Side-chain replacements in a minibinder against a Rhodobacterales recombinase

The target was a Rhodobacterales protein containing a resolvase/invertase-type recombinase catalytic domain. Its sequence, possibly one domain of the protein: MIAALYLRSAVSDDDAIAEQRRLCTDYAEARGWRILDVIVDNGVGGIGVARGLTVLRDRIANGDAQAIIATDLARISRDPCHAHAFARFCRQHGADLCIVEHPIGLDTLLDLTDSVADYDKLYAERKNRL

The starting design, a 75-residue minibinder: SNREKAREFLYLLVQFGRHLSYEFLAFVMDKHRDIFGPASKNPELVKKIFDIIRSDDGSSPDEKVDRALKIIEAQ

Folding the sequences together gives this model.
């Protein structure tokens, strides 16, 4: 298994990044996984598309990384729409998402965030009738 | 178990924090009413869970999940 680590702090904080790196590295090493890349967005908020997430998506799309490791979902996104799009992207490319803090896999994330598409469709239909 | 599924969903919802809309939470809880039980049909309880998720009182994610889960299980 070849993994990429994704580390993010909303406020520039070298200690927070170092702790995330330690936790994600320990997660990969406990499994015998190779770490291809450590991608860092230090001082970058959790809404919208961060530059490191673009790099991460490239690693996934090219087949260079088969697992993405983050300490928690909020590192990747606090936005349900973006979390859904990211989870779908991982699934489409056969990549796995690994959350260090909780053994919650890609299937559970998709089960929850698939509701985003259903909710948006229902809201759009109601709005069009007005 | 439904309890463990509820815990997993609540953990993920807490990660969204203040970016979670009430309407999205209500929709999710209704869609997954087999997991969330009678609380999914009670707007006052949905509002309580919504307020826990978006609170900024220093609680950890696990503490928030535990409080929300108690509301669900009390039904």
């Amino acid at each position: 298994m070849i993994a990429a680590l994704y580390l993010r702090s909303a406020v520039s904080d070298d200690d927070a990044i170092a702790e995330q790196r330690r936790l994600c590295t320990d997660y990969a090493e406990a499994r015998g996984w190779r770490i291809l890349d450590v991608i860092v967005d230090n001082g970058v908020g959790g809404i919208g598309v961060a530059r490191g997430l673009t790099v991460l998506r490239d690693r996934i799309a090219n087949g260079d990384a088969q697992a993405i490791i983050a300490t928690d979902l909020a590192r990747i996104s606090r936005d349900p729409c973006h979390a859904h799009a990211f989870a779908r992207f991982c699934r489409q490319h056969g990549a796995d998402l690994c959350i260090v803090e909780h053994p919650i896999g890609l299937d559970t994330l998709l089960d929850l965030t698939d509701s985003v598409a259903d909710y948006d469709k229902l809201y759009a239909e109601r709005k069009n009738r007005l | 178990s439904n309890r463990e599924k509820a815990r997993e969903f609540l953990y993920l919802l807490v990660q969204f924090g203040r970016h979670l809309s009430y309407e999205f939470l209500a929709f999710v809880m209704d869609k997954h009413r087999d997991i969330f039980g009678p609380a999914s049909k009670n707007p006052e309880l949905v509002k309580k869970i919504f307020d826990i998720i978006r609170s900024d009182d220093g609680s950890s994610p696990d503490e928030k999940v535990d409080r929300a889960l108690k509301i669900i299980e009390a039904q």

The target site combined a hydrophobic patch (L73, P80, I104, L109, L112, V116, Y119) with polar and charged residues such as R78, T108, D111, S115 and D118. The binder met it mainly through helices 1 and 2. All structures and binding outcomes here were predicted by computer, and none was measured. Each mutant was made from, and compared with, the parent sequence, meaning the best design up to that point.

In simulations, the E8R+F24Y mutant was predicted to bind far less favorably than the parent sequence. In helix 1, E8 had hydrogen-bonded to target T108, and in helix 2, F24 had rested on target P80, S115, V116 and Y119. The mutant could not be placed reliably, so the charge reversal, the added hydroxyl or both may have been responsible.

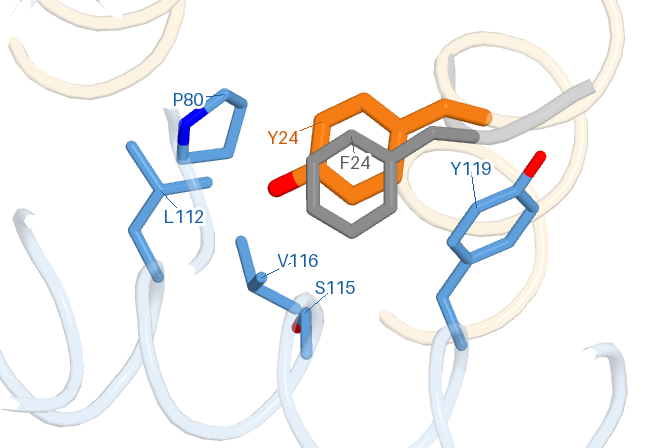
F24Y beside target P80, V116 and Y119, with the old side chain gray, the new one orange and target residues blue. In every panel, a dashed line is a polar contact in that particular model; only those that persist from model to model count as bonds in the text.

Carrying Y11R+F16L, the binder was severely impaired in predicted binding. Both positions lay in helix 1, where Y11 had hydrogen-bonded to target E101 and F16 had nestled among target L73, R78, D79, P80 and A83. No dependable complex emerged, possibly because two broad aromatic surfaces were removed at once.

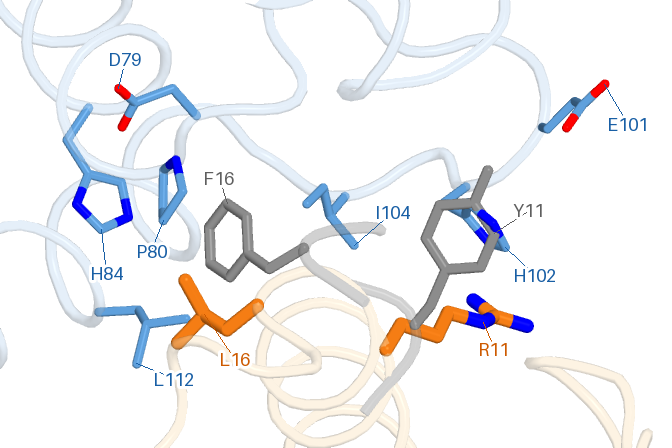
Y11R and F16L near target D79, P80, E101 and H102.

Judged against the parent sequence, V28I conferred diminished binding in the model. The larger helix 2 side chain kept contact with target L112 and reached target S115, which binder F24 stopped touching. The extra methyl group may have crowded its neighbor, and a new salt bridge from binder K5 to target D111 did not compensate.

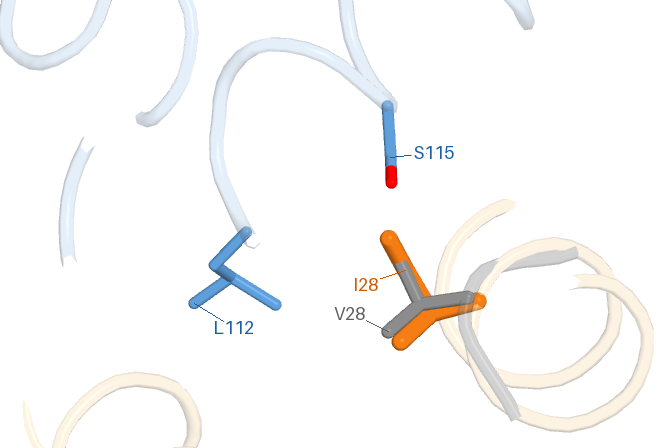
V28I beside target L112 and S115.

With Y11T introduced, the computed verdict for binding was impairment. Threonine still touched target H102 and I104, but the hydrogen bond to target E101 disappeared, as did one between binder D62 and target H102. The short side chain probably covered this target loop less well than a ring.

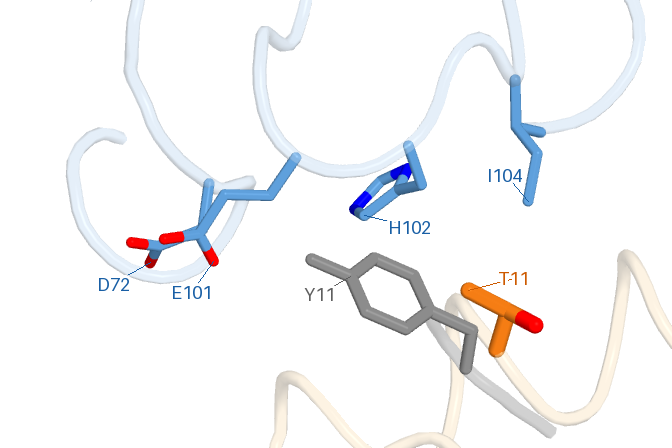
Y11T with target E101, H102 and I104.

Introducing L12I+F27D gave an improvement in predicted binding, and this mutant became the parent sequence. In helix 1, I12 kept leucine's contacts with target I104, T108, L109 and L112 and added L73. In helix 2, D27 traded ring contacts with target S115, D118 and Y119 for a hydrogen bond to S115. Binder E8 also gained a hydrogen bond to the backbone of target G105. Isoleucine may have fitted the hydrophobic patch better, though this mutant did not separate the two replacements.

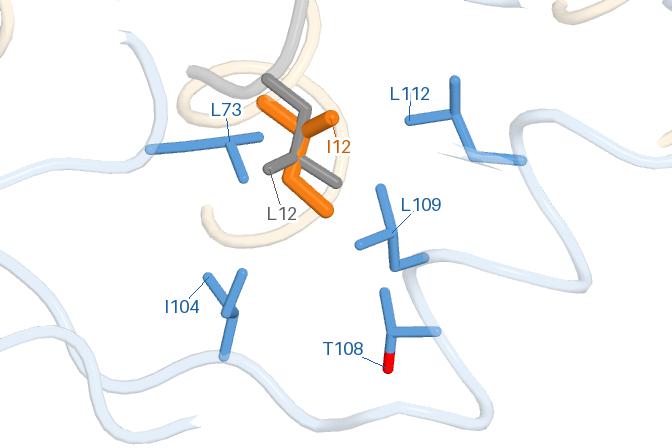
L12I among target L73, I104, T108, L109 and L112.

When F16M was introduced, the modelled complex was much weaker. The ring had lain against target R78, D79, P80, A83 and T113, and with methionine the binder found no convincing position. A flexible hydrophobic chain apparently could not stand in for a flat, rigid ring.

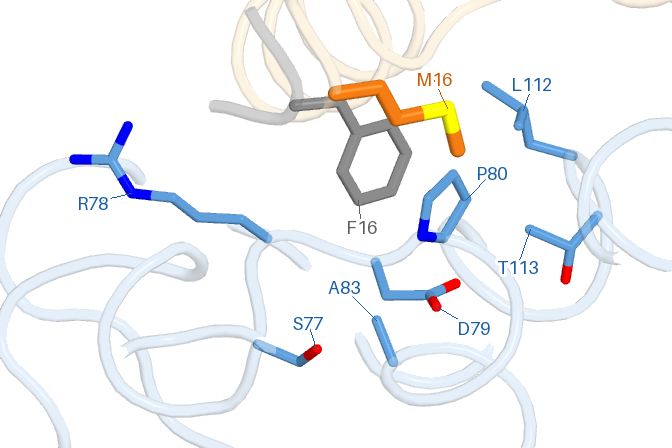
F16M near target R78, D79, P80 and A83.

The F9M mutant was predicted to bind more favorably than the parent sequence and was carried forward. Methionine in helix 1 touched target T108 and L112, as phenylalanine had, while binder L13 and F24 lost contact with that leucine. These contacts did not explain the gain.

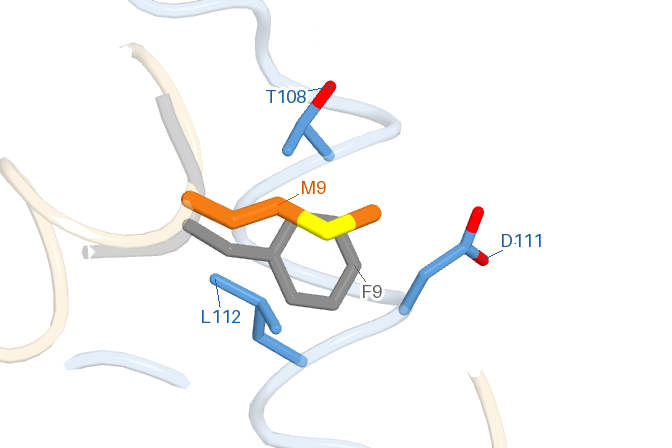
F9M beside target T108, D111 and L112.

With E8K+Y11D+E23R, the binder was predicted to be greatly impaired. E8 had hydrogen-bonded to target G105 and T108, Y11 had done so to target E101, and E23 in helix 2 had no lasting partner. The new geometry was too uncertain to interpret. Plausibly, lysine could not accept the hydrogen bonds that glutamate had, and aspartate was repelled by target E101.

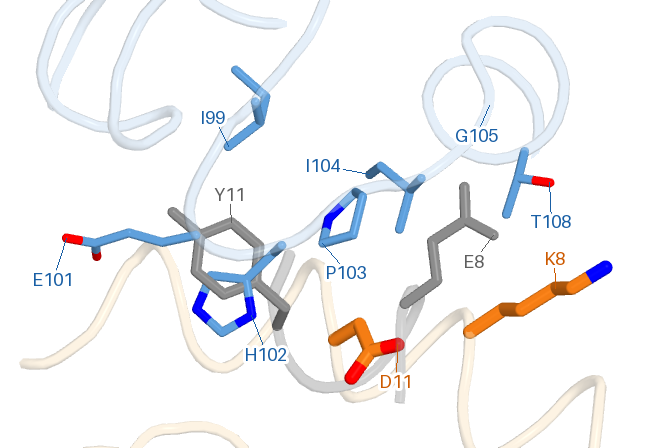
E8K and Y11D near target E101, H102, G105 and T108.

Against the parent sequence, E8R+D27Y conferred sharply diminished computed binding. It replaced the side chains that hydrogen-bonded to target G105 and T108 (E8) and to target S115 (D27), and no trustworthy arrangement resulted. A positive residue at position 8 again accompanied a large loss, although it had not been tested alone.

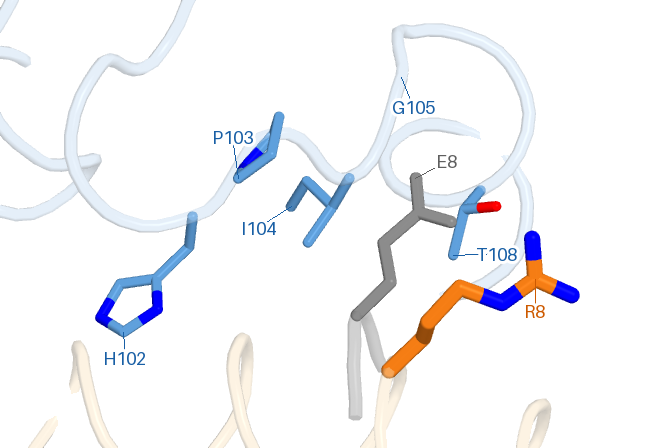
E8R beside target I104, G105 and T108.

For I12V+D62G, the predicted verdict was severe impairment. Valine, one carbon smaller, held on to target L73, I104 and L112 but lost T108 and L109, and binder M9 also left target T108. D62 had no persistent target contact, but glycine could have destabilized helix 4, so the loss could not be assigned to valine alone.

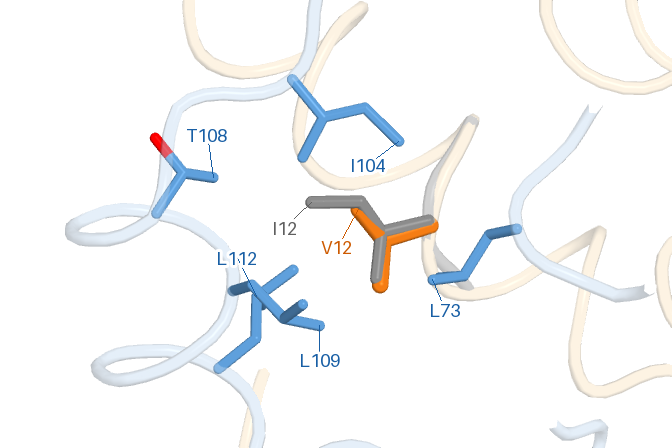
I12V among target L73, I104, T108, L109 and L112.

Introducing I12L brought a steep decline in modelled binding. Leucine touched the same target residues as isoleucine, yet binder E8 lost target I104 and its hydrogen bond to G105, and binder M9 lost target T108. The branching at position 12 seemed to set how helix 1 sat, which suggested that isoleucine had contributed to the earlier gain from L12I+F27D.

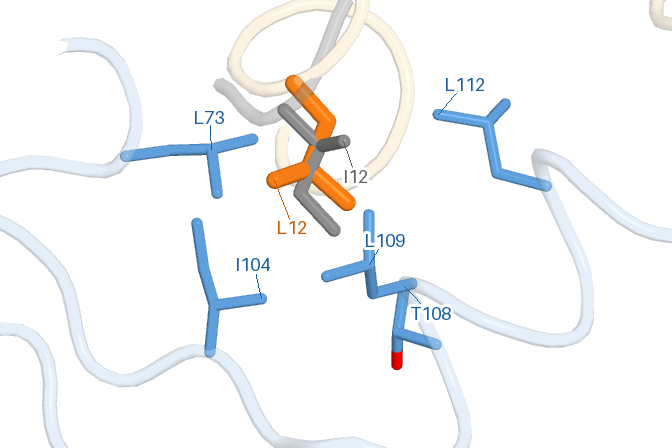
I12L with target I104, T108, L109 and L112.

When I12L+K31S was introduced, the computed complex was far weaker. In helix 2, K31 had formed a salt bridge with target D114, whereas serine only grazed target S115. Binder E8 again lost its bond to target G105. Since I12L alone had been very costly, the effect of losing the salt bridge remained unclear.

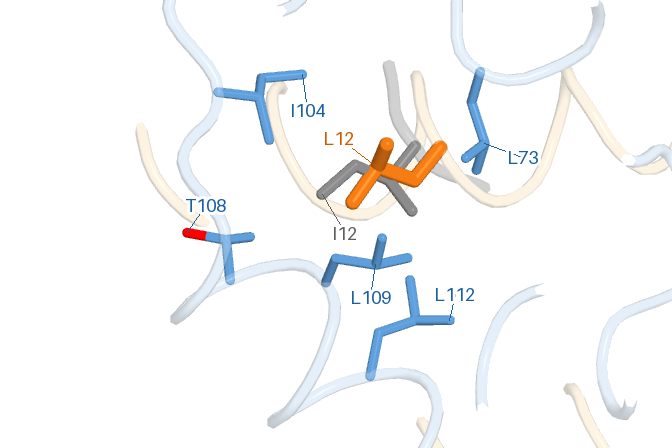
I12L, from I12L+K31S, near target L73, I104, T108 and L112.

In simulations, H19F+F24L+D27F was predicted to bind more favorably, and it became the parent sequence. In the loop after helix 1, F19 kept target R78 but lost I47. L24 met target P80, V116 and Y119, where phenylalanine had met T113 and V116. F27 gave up the hydrogen bond to target S115 to lie against D118, Y119 and L122. Elsewhere, binder K5 gained a salt bridge to target D111, and binder Y11 lost target E101. Broader hydrophobic coverage by helix 2 was a plausible cause, but no single replacement could be credited.

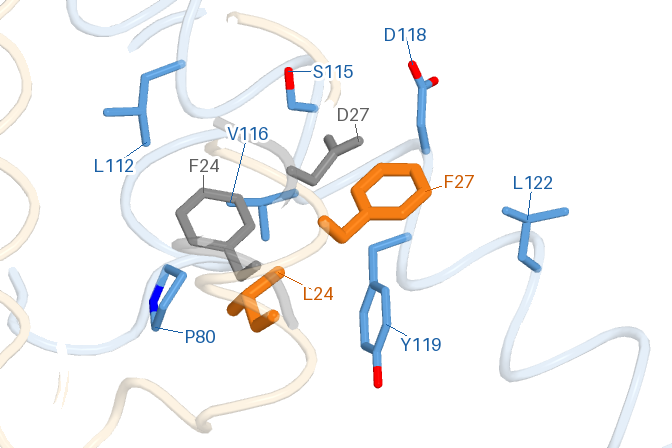
F24L and D27F against target P80, V116, D118, Y119 and L122.

Carrying Y11F, the binder was essentially unchanged in predicted binding, and the parent sequence was kept. Both rings contacted target H102, P103 and I104. With the bond to target E101 already gone, the hydroxyl appeared dispensable.

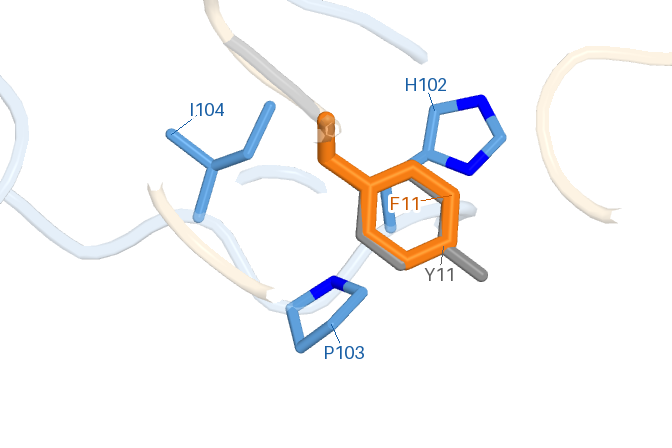
Y11F beside target H102, P103 and I104.

Judged against the parent sequence, K5L conferred no clear change in modelled binding and was not retained. The helix 1 lysine had made a hydrogen bond to target T108 and a salt bridge to D111, while leucine merely brushed T108. Those polar links may have been worth little, as is common where water competes for them.

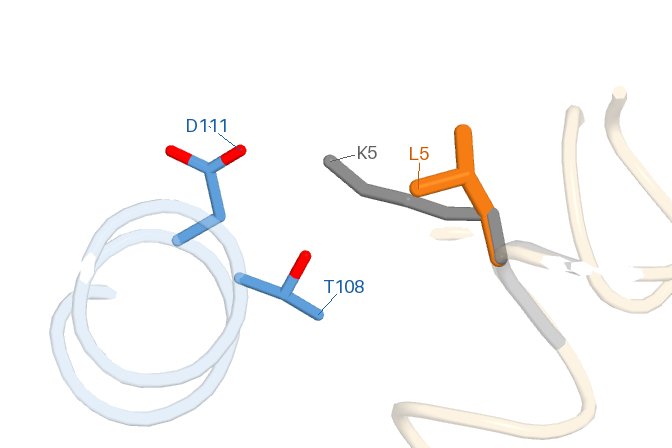
K5L near target T108 and D111.

With L13M+F19R+V28T, the computed verdict was impairment. M13 in helix 1 still touched target L112, and R19 still touched target R78, while T28 shifted from target L112 to S115. Either pairing two positive arginines or losing a hydrophobic contact could have accounted for the decline.

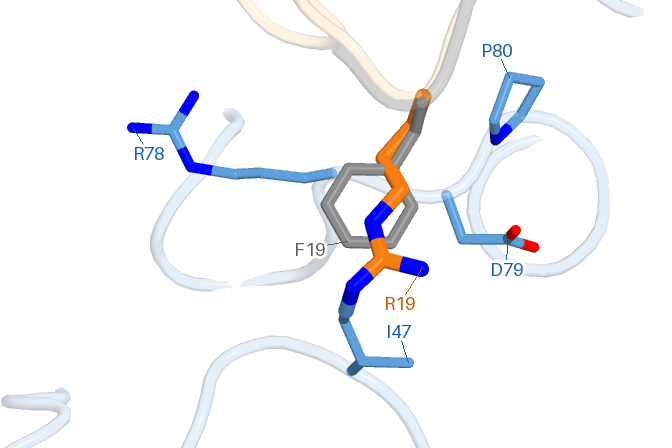
F19R with target I47, R78, D79 and P80.

Introducing F16Y+F19I+F27M produced a large drop in predicted binding. All three phenylalanines had touched the target: F16 around L73, P80 and A83, F19 at R78, and F27 around Y119. The mutant had no reliable bound arrangement. A hydroxyl might have been hard to accommodate at position 16, but the other replacements could also have contributed.

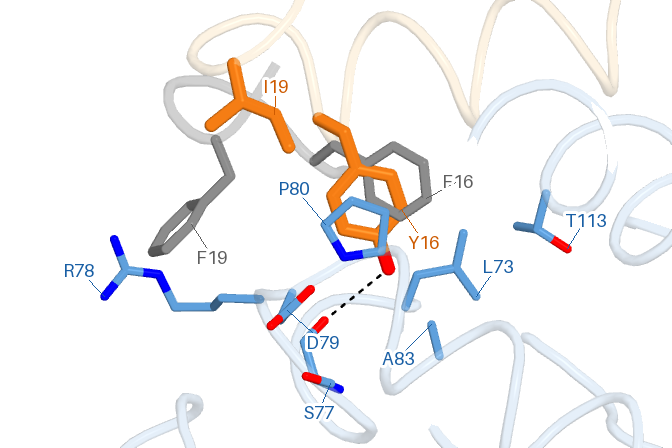
F16Y and F19I near target L73, R78, P80 and A83.

When K5R+Q15A+F19H was introduced, the modelled complex was about as tight as before, and the parent sequence stayed. R5 preserved the links to target T108 and D111, and H19 touched target I47 as well as R78. In helix 1, A15 lost glutamine's hydrogen bonds to the backbone of target L73 and A74, but still touched L73 and bonded to R78 through its own backbone. These positions seemed tolerant, unless gains and losses cancelled.

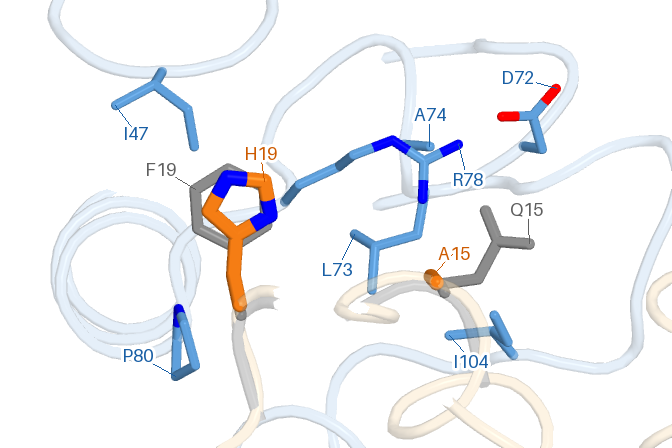
Q15A and F19H near target I47, L73, A74 and R78.

The best design overall carried F9M+L12I+H19F+F24L, with position 27 restored to phenylalanine, and was predicted to bind far better than the start. Its sequence: SNREKAREMLYILVQFGRFLSYELLAFVMDKHRDIFGPASKNPELVKKIFDIIRSDDGSSPDEKVDRALKIIEAQ

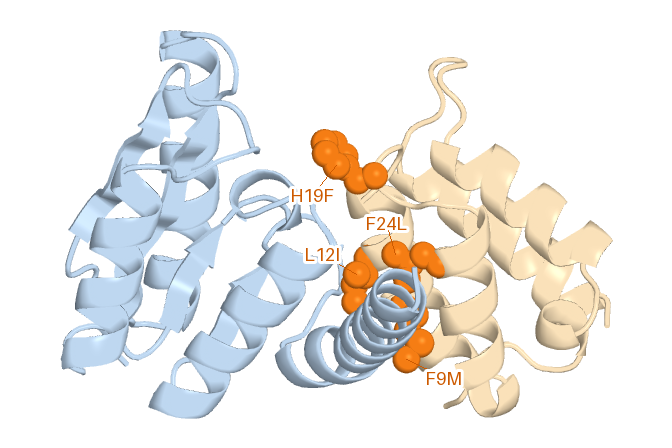
The final complex, with the target pale blue, the binder pale orange and side chains that differ from the start as orange spheres.

For this target, the predictions favored a helix 1 with precisely shaped hydrophobic side chains: isoleucine at 12 against target I104, T108, L109 and L112, phenylalanine at 16 beside target R78, P80 and A83, and methionine at 9 over target T108 and L112. They also favored an aromatic ring at 11 along target H102 to I104 and, less certainly, glutamate at 8 bonding to target G105 and T108. Leucine at 24 and phenylalanine at 27, covering target Y119, were favored as a set with phenylalanine at 19. Binder positions 5 and 15 appeared more forgiving.

The predictions argued against leucine at binder position 12, methionine at 16, threonine at 11 and isoleucine at 28. On the evidence of combined replacements only, they also disfavored a positive charge at 8 or 19, valine at 12, and leucine or tyrosine at 16.